# Reshaping a minibinder for a Kineosporia SRPBCC protein

The surface this binder covers has three parts: a loop from K37 to A43, a strand running into a loop from T60 to D65, and a helix face from I136 to R148, with R131 nearby. It mixes greasy side chains, such as F61, L64 and L147, with charged ones and exposed backbone. It belongs to our target, an SRPBCC domain-containing protein from Kineosporia.

The target sequence, which may be one domain of the protein: MSGVRHHTFTVSRELDAPPETVFRVFAEDELRRIWFKLPGRGAQYSFDFRIGGEEHHESTFTQLDGPDEHVVNRGHWIDIVPQRRMVQHYGTAISGVRMWTALLTVELYELPEGNGTLLDWTEQVAFLNYRGDGGIDLQHLRGATGLRLNGLAKAVAAS

The starting binder, 65 residues long: SEEQIRQIEAQKAKVQRVIDALANFDPGSEDPEGEHLNLIYLLSNRVIDLEHLIETYIRDARAAQ

Here is the predicted structure of the unmutated complex.
């Protein structure tokens, strides 16, 4: 039994910077590398922040009690509206097995009290391979996203 | 028993606090090889797995009452 499992989740952050500053941490490679990091050894990144730009990220993740996992993310930008919206399609493979593919939508909204941004990170995910009913896979992905967004918030504060 | 359920829920709360702390942990720019981040991800996933297990135990314990 191996049906595809579909999920949508959103992780949100209120950031103490205007949308222009938040957008820059996606758009500028130096800033992007401050927060967009893969866990594991031998991490390699290729960023190409433009509509149609292809991105590639990989590393070797060490498990507690199993073989290492070679994680490969590949994606491309579908839509970029400066300071407002960024849309990417990406897929993740682990040790050659395609695990999920997702549509990522990042939206930036100016907060009413001046110099702040609400960032909404939404993923519409199709899990192609997963454990059990896929629930734990979703929870792990959502958890990892939260960790990455904590890093984004700090990169924003430092810029 | 009610006491066992209460103890399980107390442990779930402790697990949730660890998850929250991990979610707020800053990996920083000083982790050039990703080994620190690998450990953070391992801990986060382990805490998530334990939370799931605890929720299952709570559900099963209540069904057995």
């Amino acid at each position: 039994m191996s049906g595809v499992r579909h999920h949508t989740f959103t992780v949100s952050r209120e950031l103490d910077a205007p949308p222009e500053t938040v957008f820059r941490v996606f758009a500028e490679d130096e800033l992007r590398r401050i927060w967009f990091k893969l866990p594991g050894r031998g991490a390699q990144y290729s960023f190409d922040f433009r509509i149609g730009g292809e991105e590639h990220h990989e590393s070797t993740f060490t498990q507690l009690d199993g073989p290492d996992e070679h994680v490969v993310n590949r994606g491309h930008w579908i839509d970029i509206v400066p300071q407002r919206r960024m849309v990417q399609h990406y897929g993740t493979a682990i040790s050659g097995v395609r695990m999920w593919t997702a549509l990522l939508t990042v939206e930036l909204y100016e907060l009413p009290e001046g110099n702040g941004t609400l960032l909404d990170w939404t993923e519409q995910v199709a899990f192609l391979n997963y454990r059990g009913d896929g629930g734990i896979d979703l929870q792990h992905l959502r958890g990892a996203t939260g960790l990455r967004l904590n890093g984004l918030a700090k990169a924003v504060a430092a810029s | 028993s009610e006491e066992q359920i209460r103890q399980i829920e107390a442990q779930k709360a402790k697990v949730q606090r660890v998850i929250d702390a991990l979610a707020n942990f800053d990996p920083g720019s000083e982790d050039p090889e990703g080994e620190h981040l690998n450990l953070i991800y391992l801990l986060s996933n382990r805490v998530i797995d334990l939370e799931h297990l605890i929720e299952t135990y709570i559900r099963d314990a209540r069904a057995a009452q």

The binder meets the target mainly through its second helix. A script chooses the swaps, always in the binder, and each mutant is compared with the parent sequence, meaning the best design so far. All structures and binding outcomes here come from a model, and none has been measured.

## 1. What does D31E do?

With D31E, predicted binding is improved. The binder's D31 sits in the loop before the second helix and has no steady contact with the target. Glutamate keeps the negative charge but is one carbon longer, which appears to supply the missing reach: it lies against the target's R41 and hydrogen-bonds to the backbone of G42. E31 joins the parent sequence.

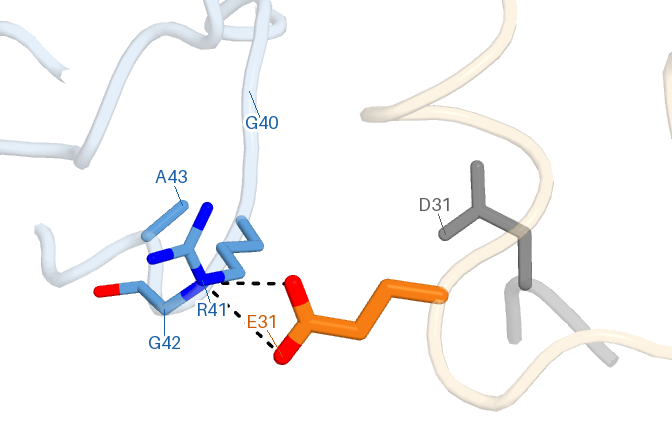
D31E beside target G40, R41, G42 and A43, with the old binder laid onto the new pose; in close-ups the old side chain is gray, the new one orange and target residues blue. Dashes in these pictures mark polar contacts in a single prediction; the text counts only contacts that most of the models share.

## 2. How does V18A fare?

The V18A mutant is inferior by the score. Valine, on the binder's first helix, rests against the target's L64, and alanine seems too short to do so. The binder also loses R17's salt bridge to target D65 and E31's bond to target G42, although its N24 gains a backbone hydrogen bond to target K154. V18 stays.

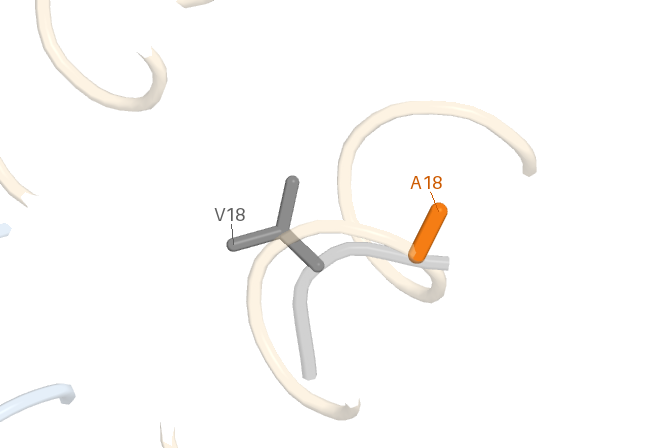
V18A, with the old binder laid onto the new pose and no target residue near enough to draw.

## 3. What comes of S44N?

Predicted binding is reduced with S44N. On the second helix, serine only grazes the target's L147, while the larger asparagine presses against it. Meanwhile the binder's R17, V18 and E31 lose their links to target D65, L64 and G42, respectively. The extra bulk may shift the binder, trading established contacts for a poor match between a polar amide and leucine. S44 is kept.

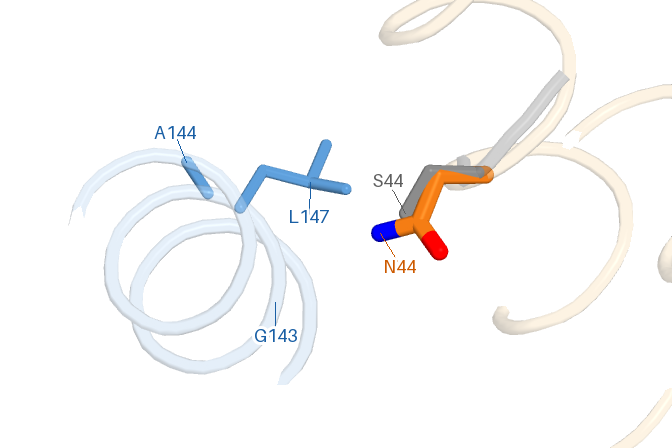
S44N with target G143, A144 and L147.

## 4. What happens with K14L and L42I together?

Together, K14L and L42I are superior by the score. On the first helix, lysine only brushes target L64 and D65, whereas leucine settles against D65. On the second, isoleucine at 42 keeps leucine's contact with target F61 but lets go of L64.

Elsewhere, the binder's E35 now lies against target R41, its R17 loses the salt bridge to target D65, and its R46 comes near the like-charged target R131. This mutant alone cannot tell us which swap helps. Both enter the parent sequence.

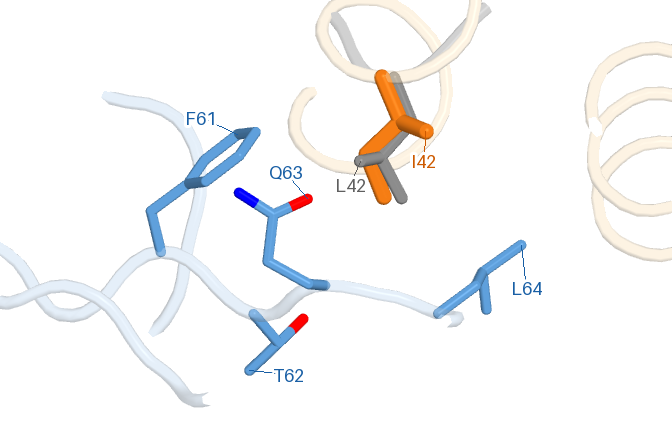
L42I with target F61, T62, Q63 and L64.

## 5. What does L14S do?

L14S greatly reduces predicted binding. Small, polar serine has no steady contact where leucine leaned on the target's D65. Binder I42 picks up target L64, but V18 loses it, and E31 comes away from target R41 and G42. Leucine's nonpolar bulk may help seat the whole binder, and L14 remains.

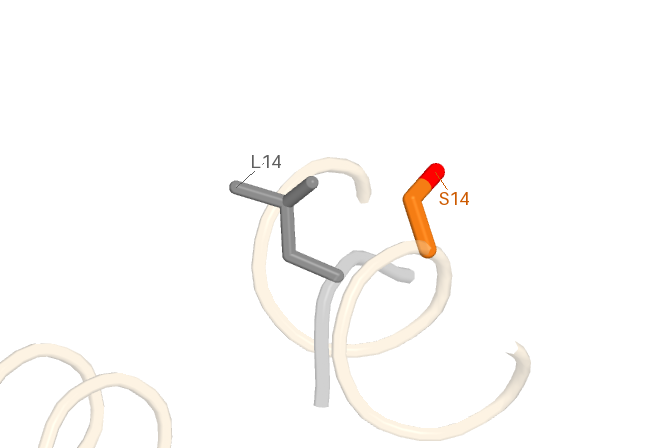
L14S, with the old binder laid onto the new pose and no target residue within drawing range.

## 6. How does E31K fare?

By the score, E31K is far inferior. Lysine keeps neither of glutamate's contacts with target R41 and G42, and binder E35 loses R41 too. A positive charge is probably unwelcome beside that arginine. New contacts, from binder I42 to target L64 and binder R46 to target D65, do not make up the loss, so E31 stays.

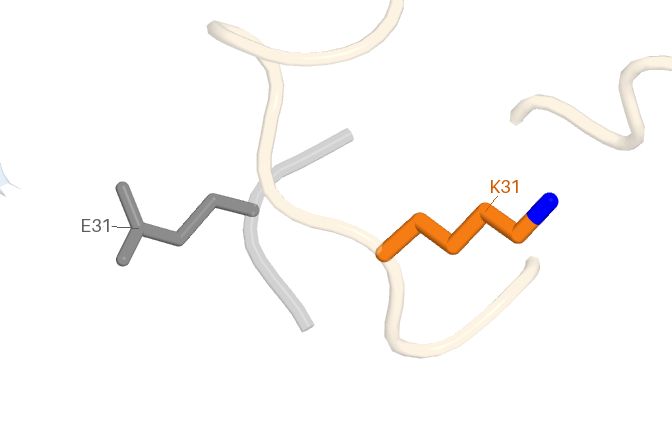
E31K, with the old binder laid onto the new pose and no target residue close enough to show.

## 7. What comes of I42L?

Predicted binding is improved by I42L, which restores the starting residue. Isoleucine touches only the target's F61, while leucine, branching farther from the backbone, reaches F61, Q63 and L64.

The charges pair up better too. Binder R46 leaves target R131 for a hydrogen bond with Q63 and a salt bridge with D65, and binder D49 forms a salt bridge with R131. Binder N38 gives up a hydrogen bond to the target's G40 backbone. L42 goes into the parent sequence. That leaves K14L as the only change from the D31E mutant, so it earns the credit for the earlier double swap's gain.

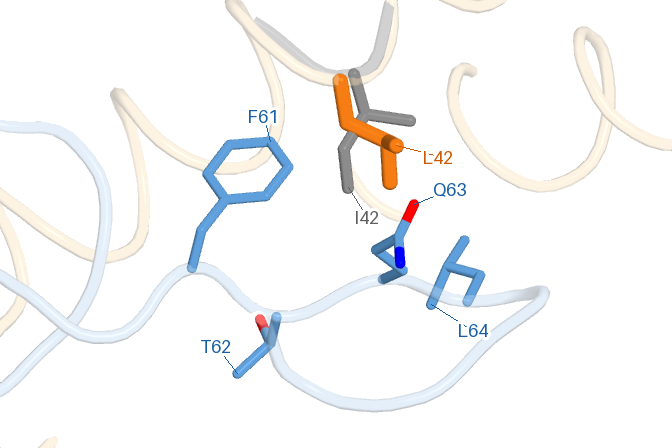
I42L with target F61, T62, Q63 and L64.

## 8. What happens with E35R and Y41D together?

The pair E35R and Y41D is far inferior by the score, and the model cannot place this binder with confidence. In the parent sequence, E35 lies against target R41, and Y41 spans target P39, F61, A144 and L147. Arginine beside arginine could repel, and aspartate would put a charge on a greasy patch. Either could be responsible, and neither is kept.

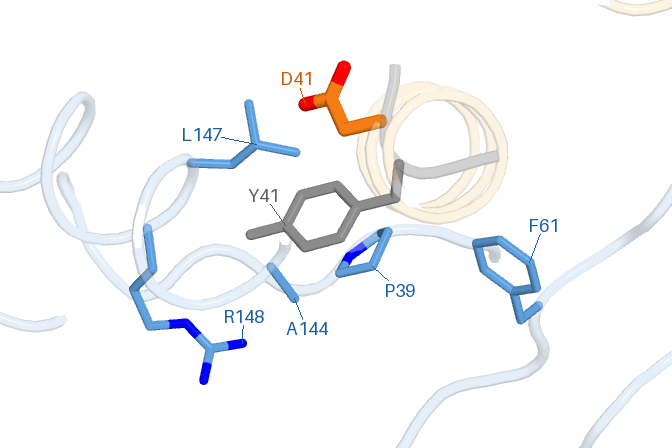
Y41D, with the mutant laid onto the earlier design's pose, beside target P39, F61, A144, L147 and R148.

## 9. What does R46K do?

R46K leaves predicted binding essentially unchanged. On the second helix, lysine preserves arginine's salt bridge to target D65 but drops the hydrogen bond to Q63, suggesting that the charge matters more than that bond. With no clear gain, the parent sequence keeps R46.

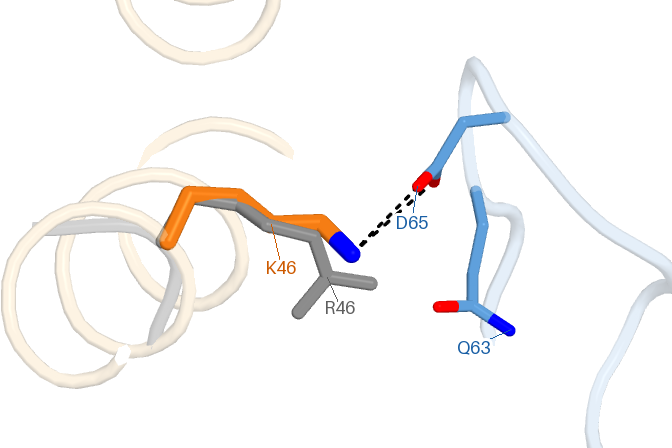
R46K with target Q63 and D65.

## 10. How does L42F fare?

With L42F, predicted binding is sharply reduced. Phenylalanine still touches target Q63 and L64, but exchanges F61 for D65. On the first helix, binder L14 loses D65, and R17 loses its hold on L64, including a hydrogen bond to the backbone. The ring may crowd the loop that both helices share. Leucine stays, having fared better than either isoleucine or phenylalanine.

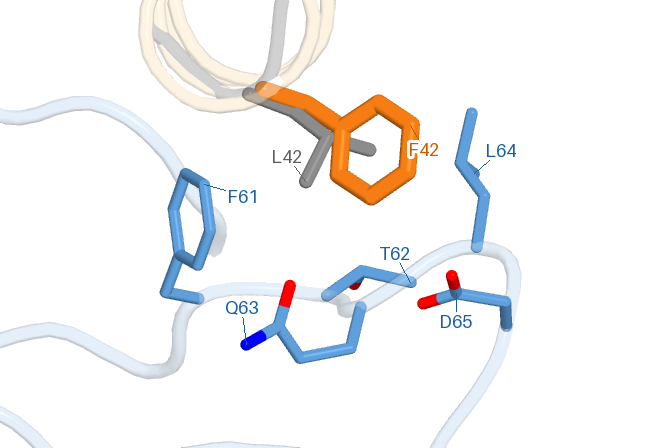
L42F with target F61, T62, Q63, L64 and D65.

## 11. What comes of E33R?

The score rates E33R as far inferior. Near the start of the second helix, glutamate forms a salt bridge with the target's K37. Arginine still lies against that lysine but now shares its charge, a likely penalty. Binder E30 takes over the salt bridge, yet L14 and R17 slip off target D65 and L64. E33 is retained.

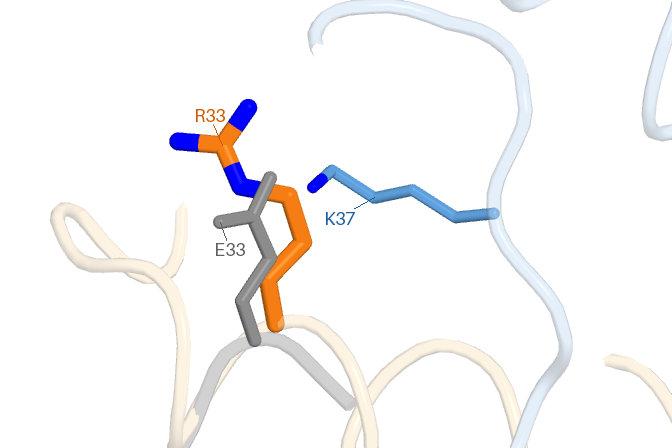
E33R with target K37.

## 12. What does Y41H do?

Y41H cuts predicted binding steeply. Histidine touches the same target residues as tyrosine, P39, F61, A144 and L147, so the local contacts do not explain the drop. Its smaller, more polar ring may cover them less well, and binder L14 and R17 also lose target D65 and L64. Tyrosine stays.

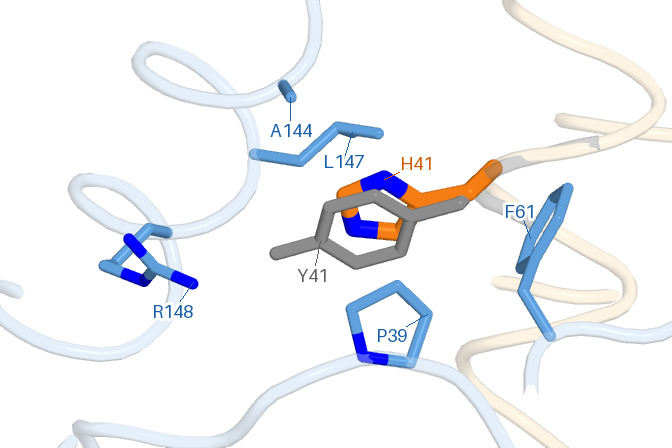
Y41H with target P39, F61, A144, L147 and R148.

## 13. How does Y41V fare?

The Y41V mutant is far inferior by the score. Valine keeps target P39 and F61 but falls short of A144 and L147. The binder also loses L14's contact with target D65 and the hydrogen bonds from N38 and R46 to target T62 and Q63. Taken with histidine, this suggests that the site needs both reach and a broad nonpolar face. Y41 remains.

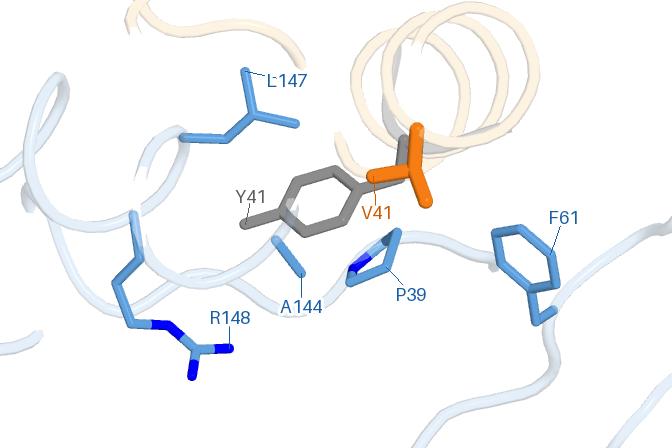
Y41V with target P39, F61, A144, L147 and R148.

## 14. What happens with L37Q and I48G together?

Predicted binding is much reduced when L37Q is combined with I48G. Glutamine at binder position 37 keeps target P39 but loses K37. Farther along the second helix, isoleucine covers target I136, Q139 and H140, while glycine merely skims the last two and may also loosen the helix.

Binder S44, H52 and E55 find new contacts, but L14, R17 and N38 lose some. The cost cannot be assigned to either swap, and both are dropped.

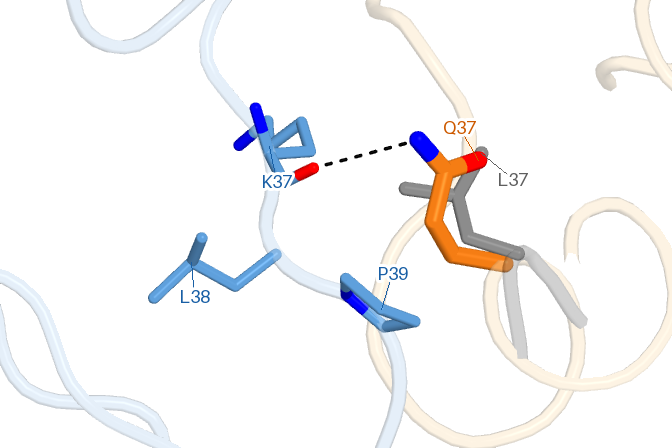
L37Q with target K37, L38 and P39.

## 15. What happens with L37Y and I40E together?

With L37Y and I40E, predicted binding is about the same. Tyrosine adds target L38 to leucine's contacts with K37 and P39, while glutamate largely gives up isoleucine's contact with target L147. Binder Y41 loses L147 as well, and N38 regains its bond to the target's G40 backbone. Gains and losses may cancel, or both positions may be tolerant. The parent sequence stands.

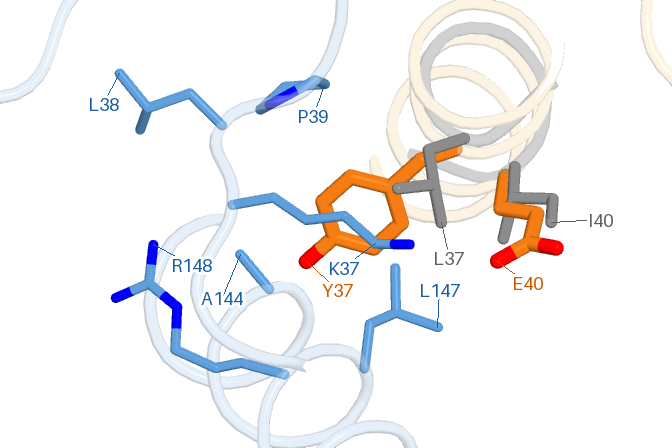
L37Y and I40E with target K37, L38, P39, A144, L147 and R148.

## 16. What comes of D49H?

D49H proves far inferior by the score. On the second helix, aspartate pairs its charge with target R131 and hydrogen-bonds to H140. Histidine only brushes target I136 and H140, and the missing negative charge is a plausible cause. Binder Y41 gains a bond to the target's A144 backbone, but V18, N38 and L42 each lose contact with part of the target's T62–L64 stretch. D49 is kept.

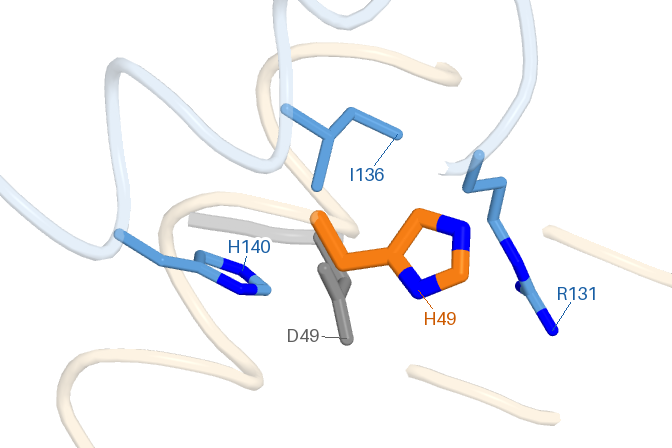
D49H with target R131, I136 and H140.

## 17. What happens with G34D and E35P together?

G34D with E35P greatly reduces predicted binding, leaving no reliable placement for the binder. In the parent sequence, G34 makes a backbone-to-backbone hydrogen bond with target G40, and E35 rests on target R41. A side chain at 34 could obstruct that close approach, while proline removes a charge and may distort the helix. Their effects cannot be separated, and neither swap is adopted.

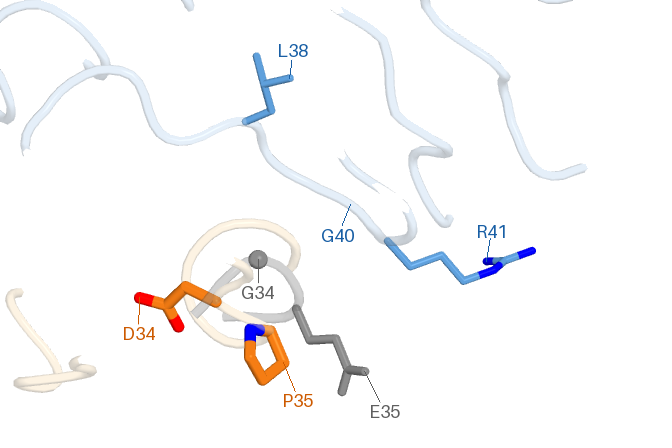
G34D and E35P with target L38, G40 and R41.

## The best design

The best design is mutant 7, which differs from the start only by K14L and D31E. It is far superior to the start by the score, and its predicted interface is confident.

Its sequence: SEEQIRQIEAQKALVQRVIDALANFDPGSEEPEGEHLNLIYLLSNRVIDLEHLIETYIRDARAAQ

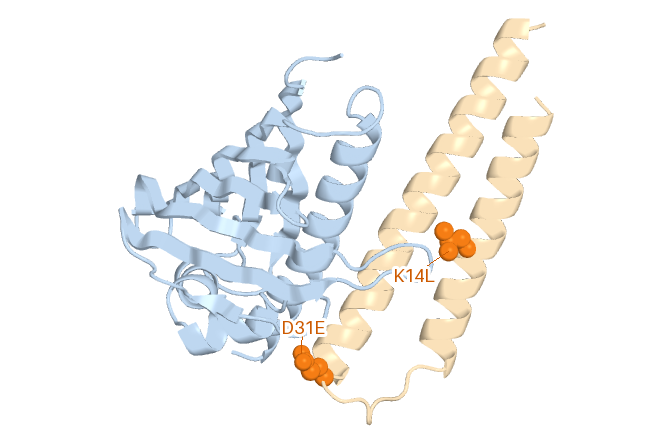
The final complex, with the target pale blue, the binder pale orange and side chains that differ from the start as orange spheres.

## What this target wants

The predictions favor a nonpolar center on the binder's second helix. Tyrosine at 41 spans target P39, F61, A144 and L147, and leucine at 42 fits F61, Q63 and L64. On the first helix, L14 and V18 rest on target D65 and L64, supported by R17.

Around that center, the predictions favor complementary charges: glutamate at 31 for target R41, glutamate at 33 for target K37, aspartate at 49 for target R131 and H140, and arginine or lysine at 46 for target D65. Binder G34, E35 and I48 look worth keeping, though they are only changed in double swaps. Binder N38 and N45 hydrogen-bond to target T62 and H140 but are untested, and positions 37 and 40 tolerate at least one joint change.

The modelled results argue against positive charge at 31 or 33, histidine at 49, smaller side chains at 14, 18 or 41, isoleucine or phenylalanine at 42, and asparagine in place of the small serine at 44.